# Mutating a minibinder against a nuclear transport factor 2 family protein

The target is a nuclear transport factor 2 family protein from Pseudomonadota.

Target sequence: MNTLNLPEPIAAYFAAEHDPEALAHCFAPQAVMKDDGHTHTGIDAIKAFMAEASAKYRATSVPFAIEREDSFQFVRANVTGNFPGSPVALAYRFRLERGLIASLEITA

Starting minibinder: SERAREMARNFDEMTDDERIDKMREVIEGKSGPLALALKVYLKRIKRMVKNGEDPADIREAMRRLMDFMVNN

Here is the predicted structure of the unmutated complex.
């Protein structure tokens, strides 16, 4: 059994994946989230984005690796869902400020 | 979505390149990990075409993506 030690806001992000209200609490008020070239700034925009994404699909993300480099935490997660080619490994680049996610970029 | 359903109606009349372009357009309208996952799968399809893999396998992969986008 593999146990991955994640900083609390990052662990909370993955734990609240399907709960947009709880997910928003992981982020700093002016946090920036980048996903495939799209940028969402501030908690309201991030919350709306995650709520829309949650309504469209039921993907489950399971982190399996973390690496710290400079001010970033790089997390890899297996994303399983009803989409073709599942599962897929995605990369999450987190920056934390005062115990909250200040930025997140998700890439393939 | 209407774009995905339009693509499905015309699928058999398209070339592989046209299908890839239309699938890319539909994927660009999505966001989050789903959009990234679908892009990874589309890259796999593009590689299959470039490598000259079995046309039946290529068509199957494209049909899986098309069916998913029509139904989701």
């Amino acid at each position: 059994m593999n146990t991955l030690n994640l900083p609390e806001p990052i662990a909370a992000y993955f734990a609240a994946e399907h709960d947009p209200e709880a997910l928003a609490h992981c982020f700093a008020p002016q946090a920036v989230m980048k996903d495939d070239g799209h940028t969402h700034t501030g908690i309201d925009a991030i919350k709306a984005f995650m709520a829309e994404a949650s309504a469209k699909y039921r993907a489950t993300s399971v982190p399996f690796a973390i690496e710290r480099e400079d001010s970033f935490q790089f997390v890899r997660a297996n994303v399983t869902g009803n989409f073709p080619g599942s599962p897929v490994a995605l990369a999450y680049r987190f920056r934390l400020e005062r115990g909250l996610i200040a930025s997140l970029e998700i890439t393939a | 979505s209407e774009r995905a359903r339009e693509m499905a109606r015309n699928f058999d009349e398209m070339t592989d390149d046209e299908r890839i372009d239309k699938m890319r357009e539909v994927i660009e309208g999505k966001s989050g990990p789903l959009a990234l996952a679908l892009k990874v799968y589309l890259k796999r399809i593009k590689r299959m075409v470039k490598n000259g893999e079995d046309p039946a396998d290529i068509r199957e992969a494209m049909r899986r993506l098309m069916d998913f986008m029509v139904n989701n």

Every structure and binding effect described here is a computational prediction, not a measurement.

## E28->M + L34->I + A37->D

What happens with methionine in the binder's helix 2, plus isoleucine and aspartate in helix 3? Predicted affinity falls sharply, and no reliable pose emerges. In the template (the best design so far), L34 packs against target Y57 and F83, and A37 against target F83 and V88, while E28 only grazes the target. Burying a charge at 37 is a plausible cause, though the mutations are not tested separately.

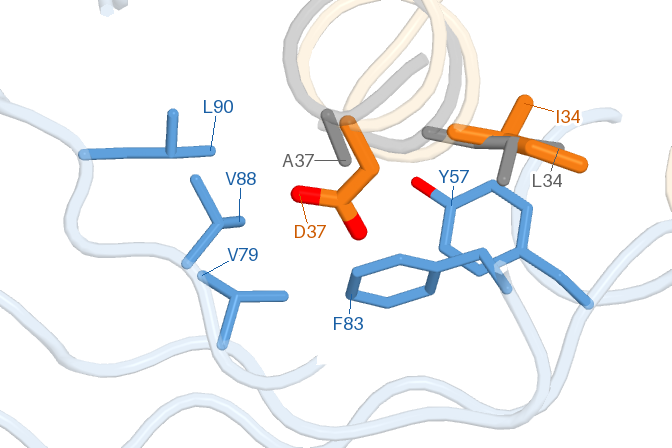
Binder A37->D and L34->I, overlaid on the template's pose near target Y57, F83 and V88, with old side chains gray, new ones orange and target residues blue. Dashes in these pictures mark polar contacts in a single prediction; the discussion ignores those that don't recur across predictions.

## N72->T

Does threonine at the binder's C-terminus make a difference? Computed binding stays about level. N72 only brushes target N82 and threonine makes no lasting contact, so there seems little to lose.

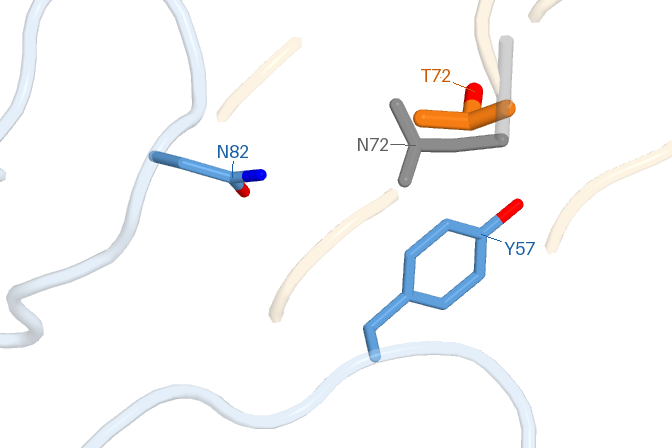
Binder N72->T with target Y57 and N82.

## Y41->K

Can lysine replace a tyrosine in helix 3? The mutation is predicted to impair binding greatly. Y41 lies against target P84 and G85, whereas lysine hardly reaches G85. The pose shifts, forming some new contacts but separating binder L34 from target F83 and binder L36 from target I106. The flat ring probably helps seat the helix against this target loop.

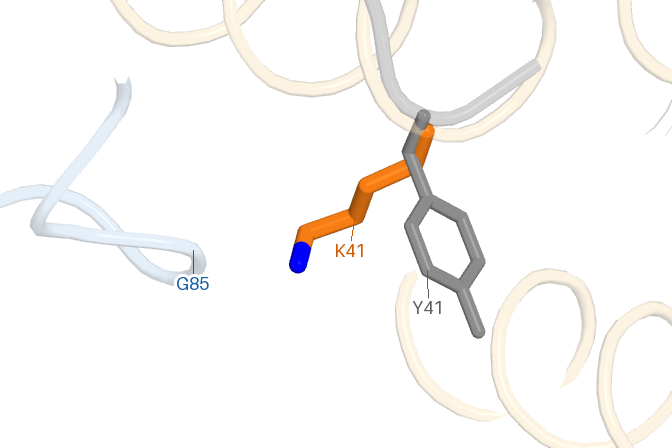
Binder Y41->K near target G85, with the old binder overlaid on the new pose.

## F68->S

How does serine fare in place of a phenylalanine in helix 4? It comes out behind in the prediction. F68 covers target N82, F83 and P84, and serine keeps only P84. A small polar side chain apparently cannot cover the loop as the ring does.

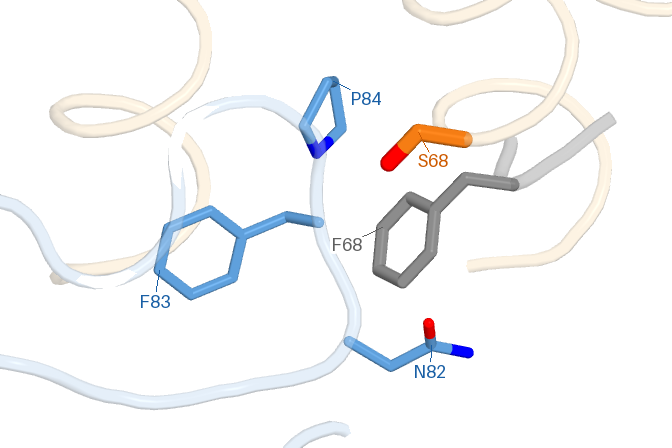
Binder F68->S with target N82, F83 and P84.

## L34->F + L36->F + L65->R

What if two helix 3 leucines become phenylalanine and one in helix 4 becomes arginine? Computed binding drops steeply, leaving no dependable pose. Binder L36 normally nestles among target D36, L90, I106 and T107, binder L34 meets target Y57 and F83, and L65 skims target P84. The rings may crowd these sites, or arginine may disturb the binder's own packing.

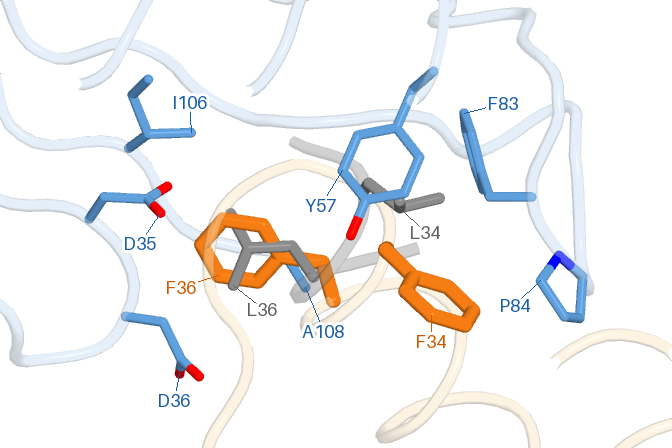
Binder L36->F and L34->F with target residues including D36, Y57, F83 and I106.

## P33->K

What does lysine do in place of the proline at the start of helix 3? Predicted affinity rises. Proline makes only glancing contacts, while lysine forms a salt bridge with target E17, hydrogen-bonds to target S61 and packs on target L90. Its long carbon chain and polar tip seem suited to a site with polar groups beyond a hydrophobic surface. P33->K joins the template.

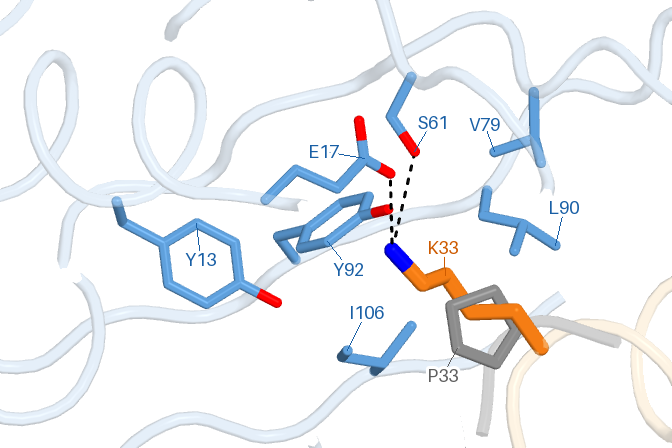
Binder P33->K with target residues including E17, S61, L90 and Y92.

## K33->A + L34->I + R64->K

What follows from alanine at 33 together with conservative swaps in helices 3 and 4? The variant is predicted to impair binding. Alanine loses the bonds to target E17 and S61 and scarcely reaches L90. Binder I34 retains target Y57 and F83, but K64 loosens the contact that R64 has with target P84. The loss at 33 is a likely contributor, although it is not isolated.

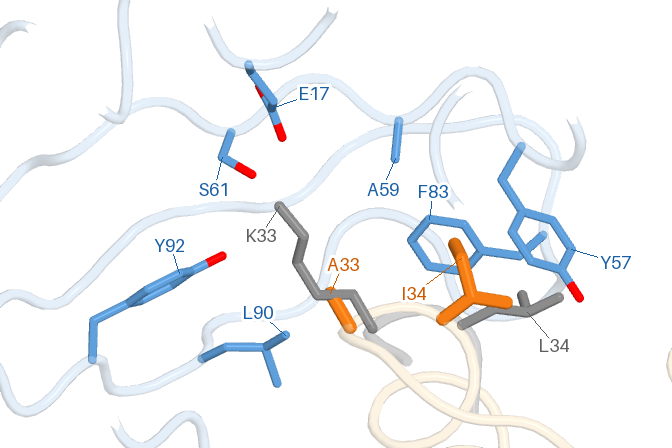
Binder K33->A and L34->I with target residues including E17, Y57, S61, F83 and L90.

## K30->R

Does it matter which positive residue sits in the loop before helix 3? Predicted affinity is essentially unchanged. Both side chains only skirt target D36, and the charge stays the same.

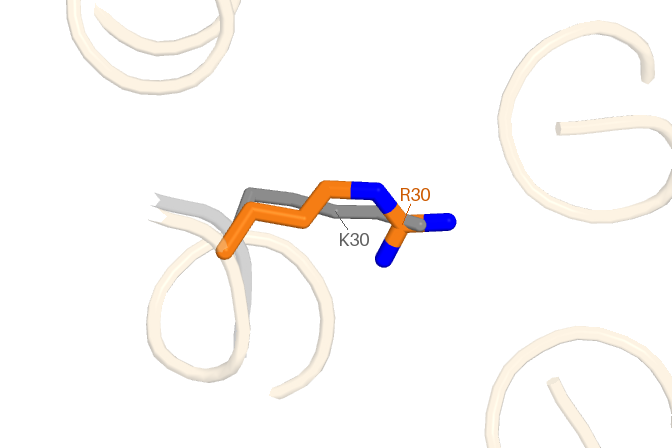
Binder K30->R, with no target residue close enough to be drawn.

## F68->L

Can leucine stand in for phenylalanine in helix 4? Computed binding goes far down, and the binder has no convincing pose. In this template F68 touches target Y57 as well as N82, F83 and P84. Hydrophobicity alone seems insufficient, so the ring's shape may matter. The contacts do not explain why leucine costs more than serine did on the earlier template.

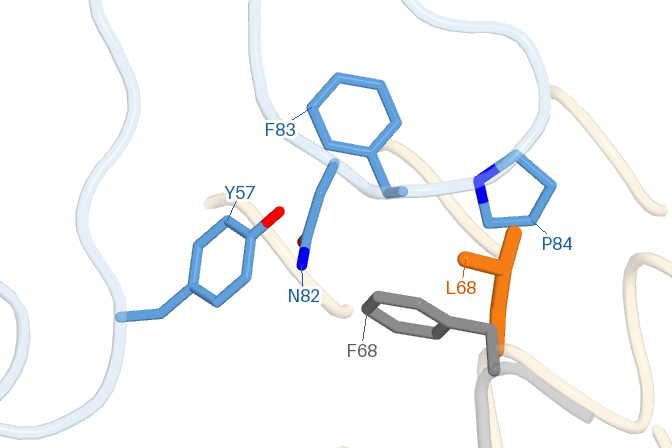
Binder F68->L, overlaid on the template's pose beside target Y57, N82, F83 and P84.

## V40->Y

What about tyrosine in place of a valine in helix 3? It comes out far behind in the prediction. Tyrosine keeps valine's contact with target V88 and adds target A108, so the contacts do not account for the loss. The larger ring may simply fit poorly.

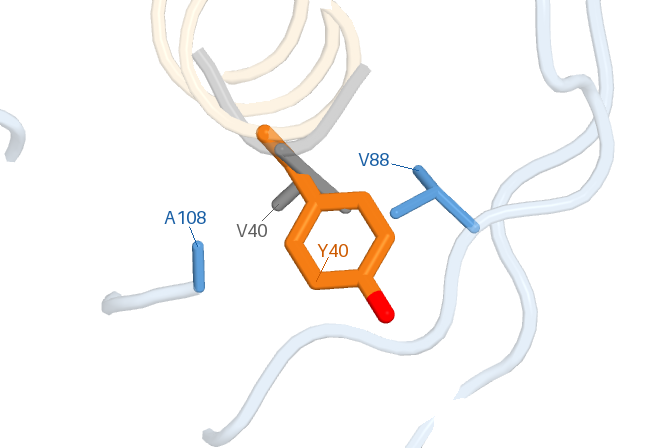
Binder V40->Y with target V88 and A108.

## G32->Y + L36->R + F68->W

How do larger side chains in the loop, helix 3 and helix 4 fare together? Predicted affinity falls a long way, despite new contacts. Binder Y32 packs on target F49, M50 and A53, R36 forms a salt bridge with target D36, and W68 hydrogen-bonds to target N82. However, position 36 loses target I106, position 68 loses target Y57, and binder K33 leaves target L90. The new bonds may not repay the disrupted hydrophobic packing, but no single mutation can be blamed.

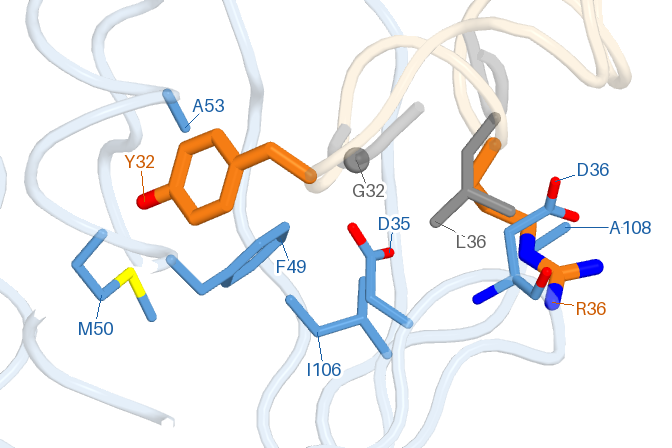
Binder L36->R and G32->Y with target residues including D35, D36, F49 and I106.

## L34->W + A37->L + L65->I

What comes of enlarging two helix 3 residues while putting isoleucine in helix 4? The combination is predicted to impair binding severely. Binder W34 leaves target F83 for E52, A53 and K56, while keeping Y57. Binder L37 adds target L90, but I65 slackens against target P84 and binder F68 loses target N82. The added bulk may push the helices out of their close fit with that loop.

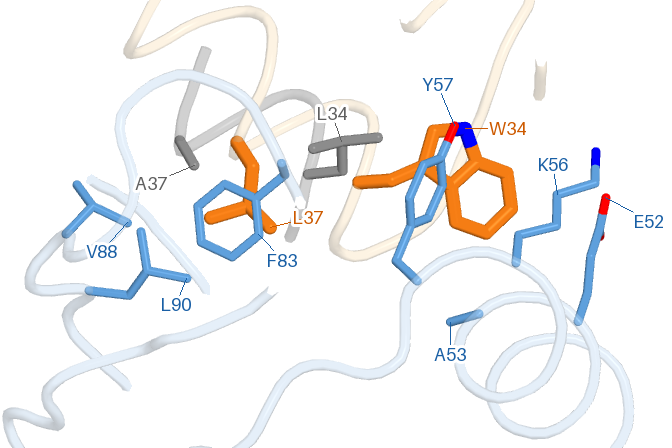
Binder L34->W and A37->L with target residues including K56, Y57, F83 and L90.

## A35->N

How does asparagine do in place of a helix 3 alanine? Computed binding goes down. Alanine barely meets target D36, and asparagine hydrogen-bonds to it. Meanwhile, binder L36 loses target L90, and binder K30 approaches the like-charged target K56. These changes may outweigh both that bond and a new backbone bond between binder N72 and target K56.

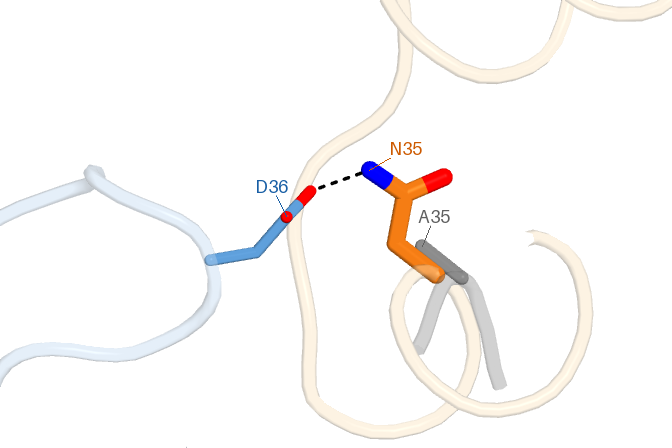
Binder A35->N with target D36.

## L38->Q

Can polar glutamine take over from a leucine in helix 3? Predicted affinity falls markedly. L38 rests on target P84, whereas glutamine finds no stable partner on the target. Binder F68 also loses target Y57, and small gains elsewhere do not appear to compensate. The proline ring seems to need a nonpolar neighbor here.

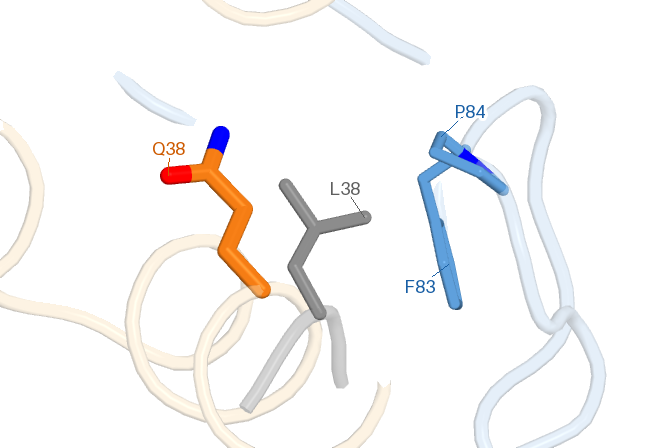
Binder L38->Q with target F83 and P84.

## K33->Q

What happens when position 33 is long and polar but uncharged? Computed binding holds about steady, and the template keeps lysine. Glutamine gives up the salt bridge to target E17, retains S61 and L90, and adds a hydrogen bond to target Y92. Reach and hydrogen bonding therefore seem to matter more than charge itself.

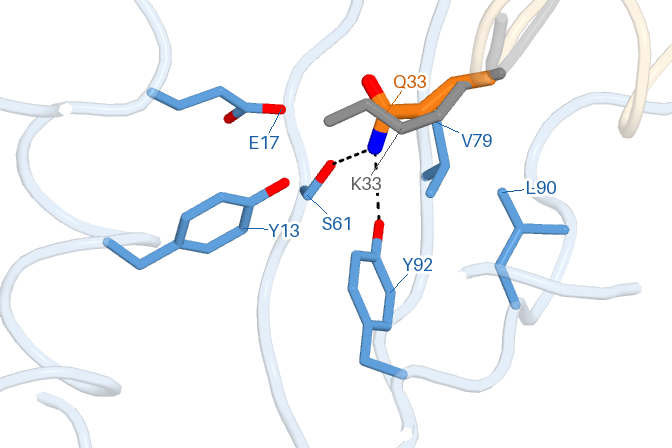
Binder K33->Q with target residues including E17, S61, L90 and Y92.

## R3->A + S31->I + R63->Y

What results from replacing arginines in helices 1 and 4 along with a loop serine? The variant comes out ahead in the prediction. Binder S31 has no persistent contact in the template, but I31 packs along a target helix at F49, E52, A53 and K56. Binder K33 also gains packing and a hydrogen bond with target Y92. Positions 3 and 63 have no steady target contact before or after, so I31 is the likeliest contributor, though it is not tested alone. All three mutations enter the template.

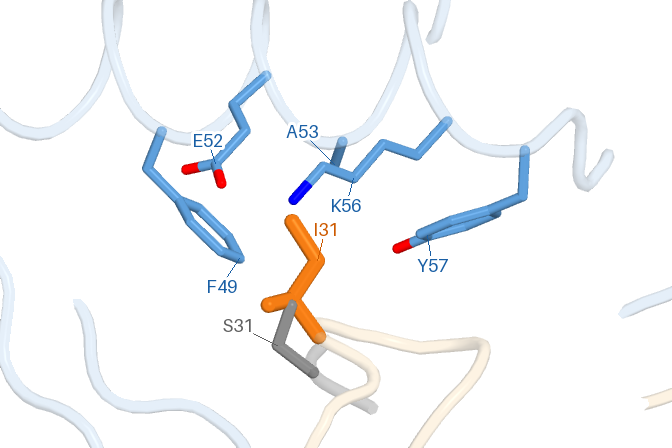
Binder S31->I with target F49, E52, A53, K56 and Y57.

## F68->N

Could asparagine serve at position 68 of helix 4? Computed binding plunges, and no trustworthy pose is found. A small amide presumably cannot reproduce the ring's packing on target N82, F83 and P84, in keeping with the serine and leucine results.

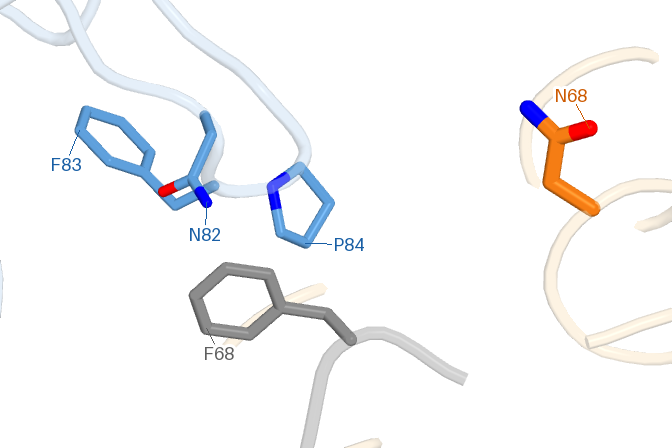
Binder F68->N, overlaid on the template's pose beside target N82, F83 and P84.

## L36->V + F68->Y + N72->T

How do modest swaps in helix 3, helix 4 and the C-terminus add up? They are predicted to impair binding heavily. The shorter V36 loses target D36 and I106 while picking up A108, and binder Y68 keeps phenylalanine's partners. Binder T72 lacks the hydrogen bond that N72 now makes to target N82, and binder K33 loses target Y92. Poorer filling at 36 is a reasonable suspect, but the effects cannot be separated.

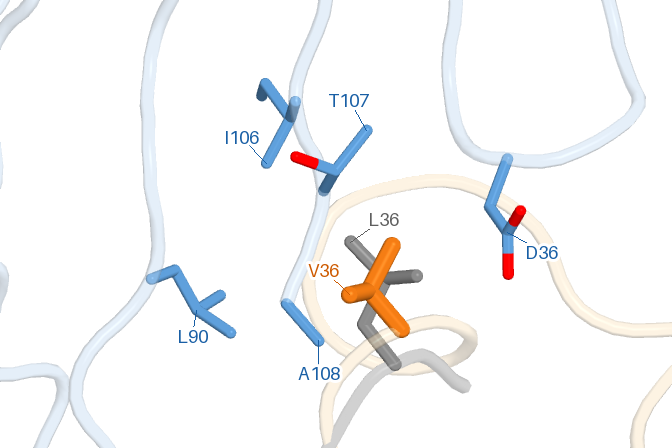
Binder L36->V with target D36, L90, I106, T107 and A108.

## K33->N + Y41->N + F68->L

What about asparagines at 33 and 41 in helix 3, with leucine at 68? Predicted affinity falls drastically, without a credible pose. Asparagine may be too short to follow binder K33 to target E17, S61 and Y92, and it removes the Y41 ring from target P84 and G85. F68->L alone causes a large predicted loss on the previous template, so this trial says little about either asparagine.

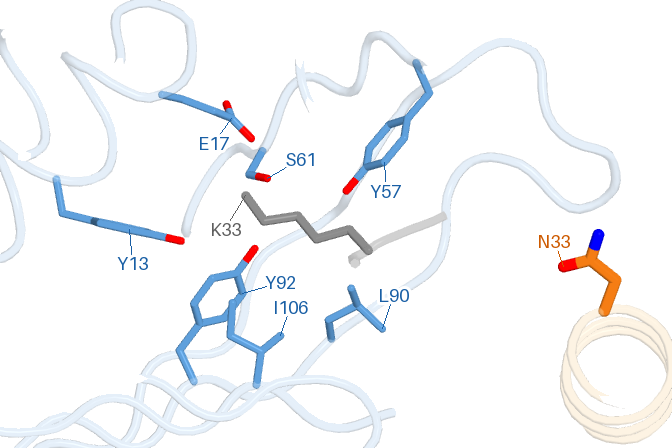
Binder K33->N, overlaid on the template's pose among target residues including E17, S61, L90 and Y92.

## What the predictions favor for this target

The best design carries R3->A + S31->I + P33->K + R63->Y. It comes out far ahead of the start in the prediction, with a confidently modelled interface.

Final sequence: SEAAREMARNFDEMTDDERIDKMREVIEGKIGKLALALKVYLKRIKRMVKNGEDPADIREAMYRLMDFMVNN

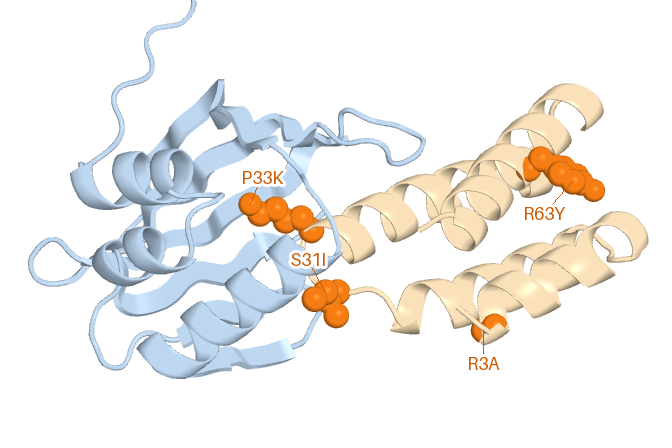
The final complex, with the target pale blue, the binder pale orange and side chains that differ from the start as orange spheres.

The predictions favor close nonpolar packing around the target's N82 to G85 loop, supplied by binder L34, L38, Y41 and F68. Single mutations support keeping the rings at 41 and 68 and the leucine at 38. Against the target's strands, they favor compact V40 on target V88. Binder L36 beside target L90 and I106, and small A37 against target F83, also look worth keeping, although they and L34 are changed only in combinations.

Binder position 33 suits a long side chain with a polar tip, lysine or glutamine, that passes target L90 to reach S61. A hydrophobic residue at binder position 31 probably helps by covering the target helix around F49 and A53. Conservative swaps at binder positions 30 and 72 matter little when tried alone.

The predictions argue against polar replacements in the hydrophobic patch, extra bulk along the contact face of helix 3, and new hydrogen bonds or salt bridges that come at the cost of existing packing.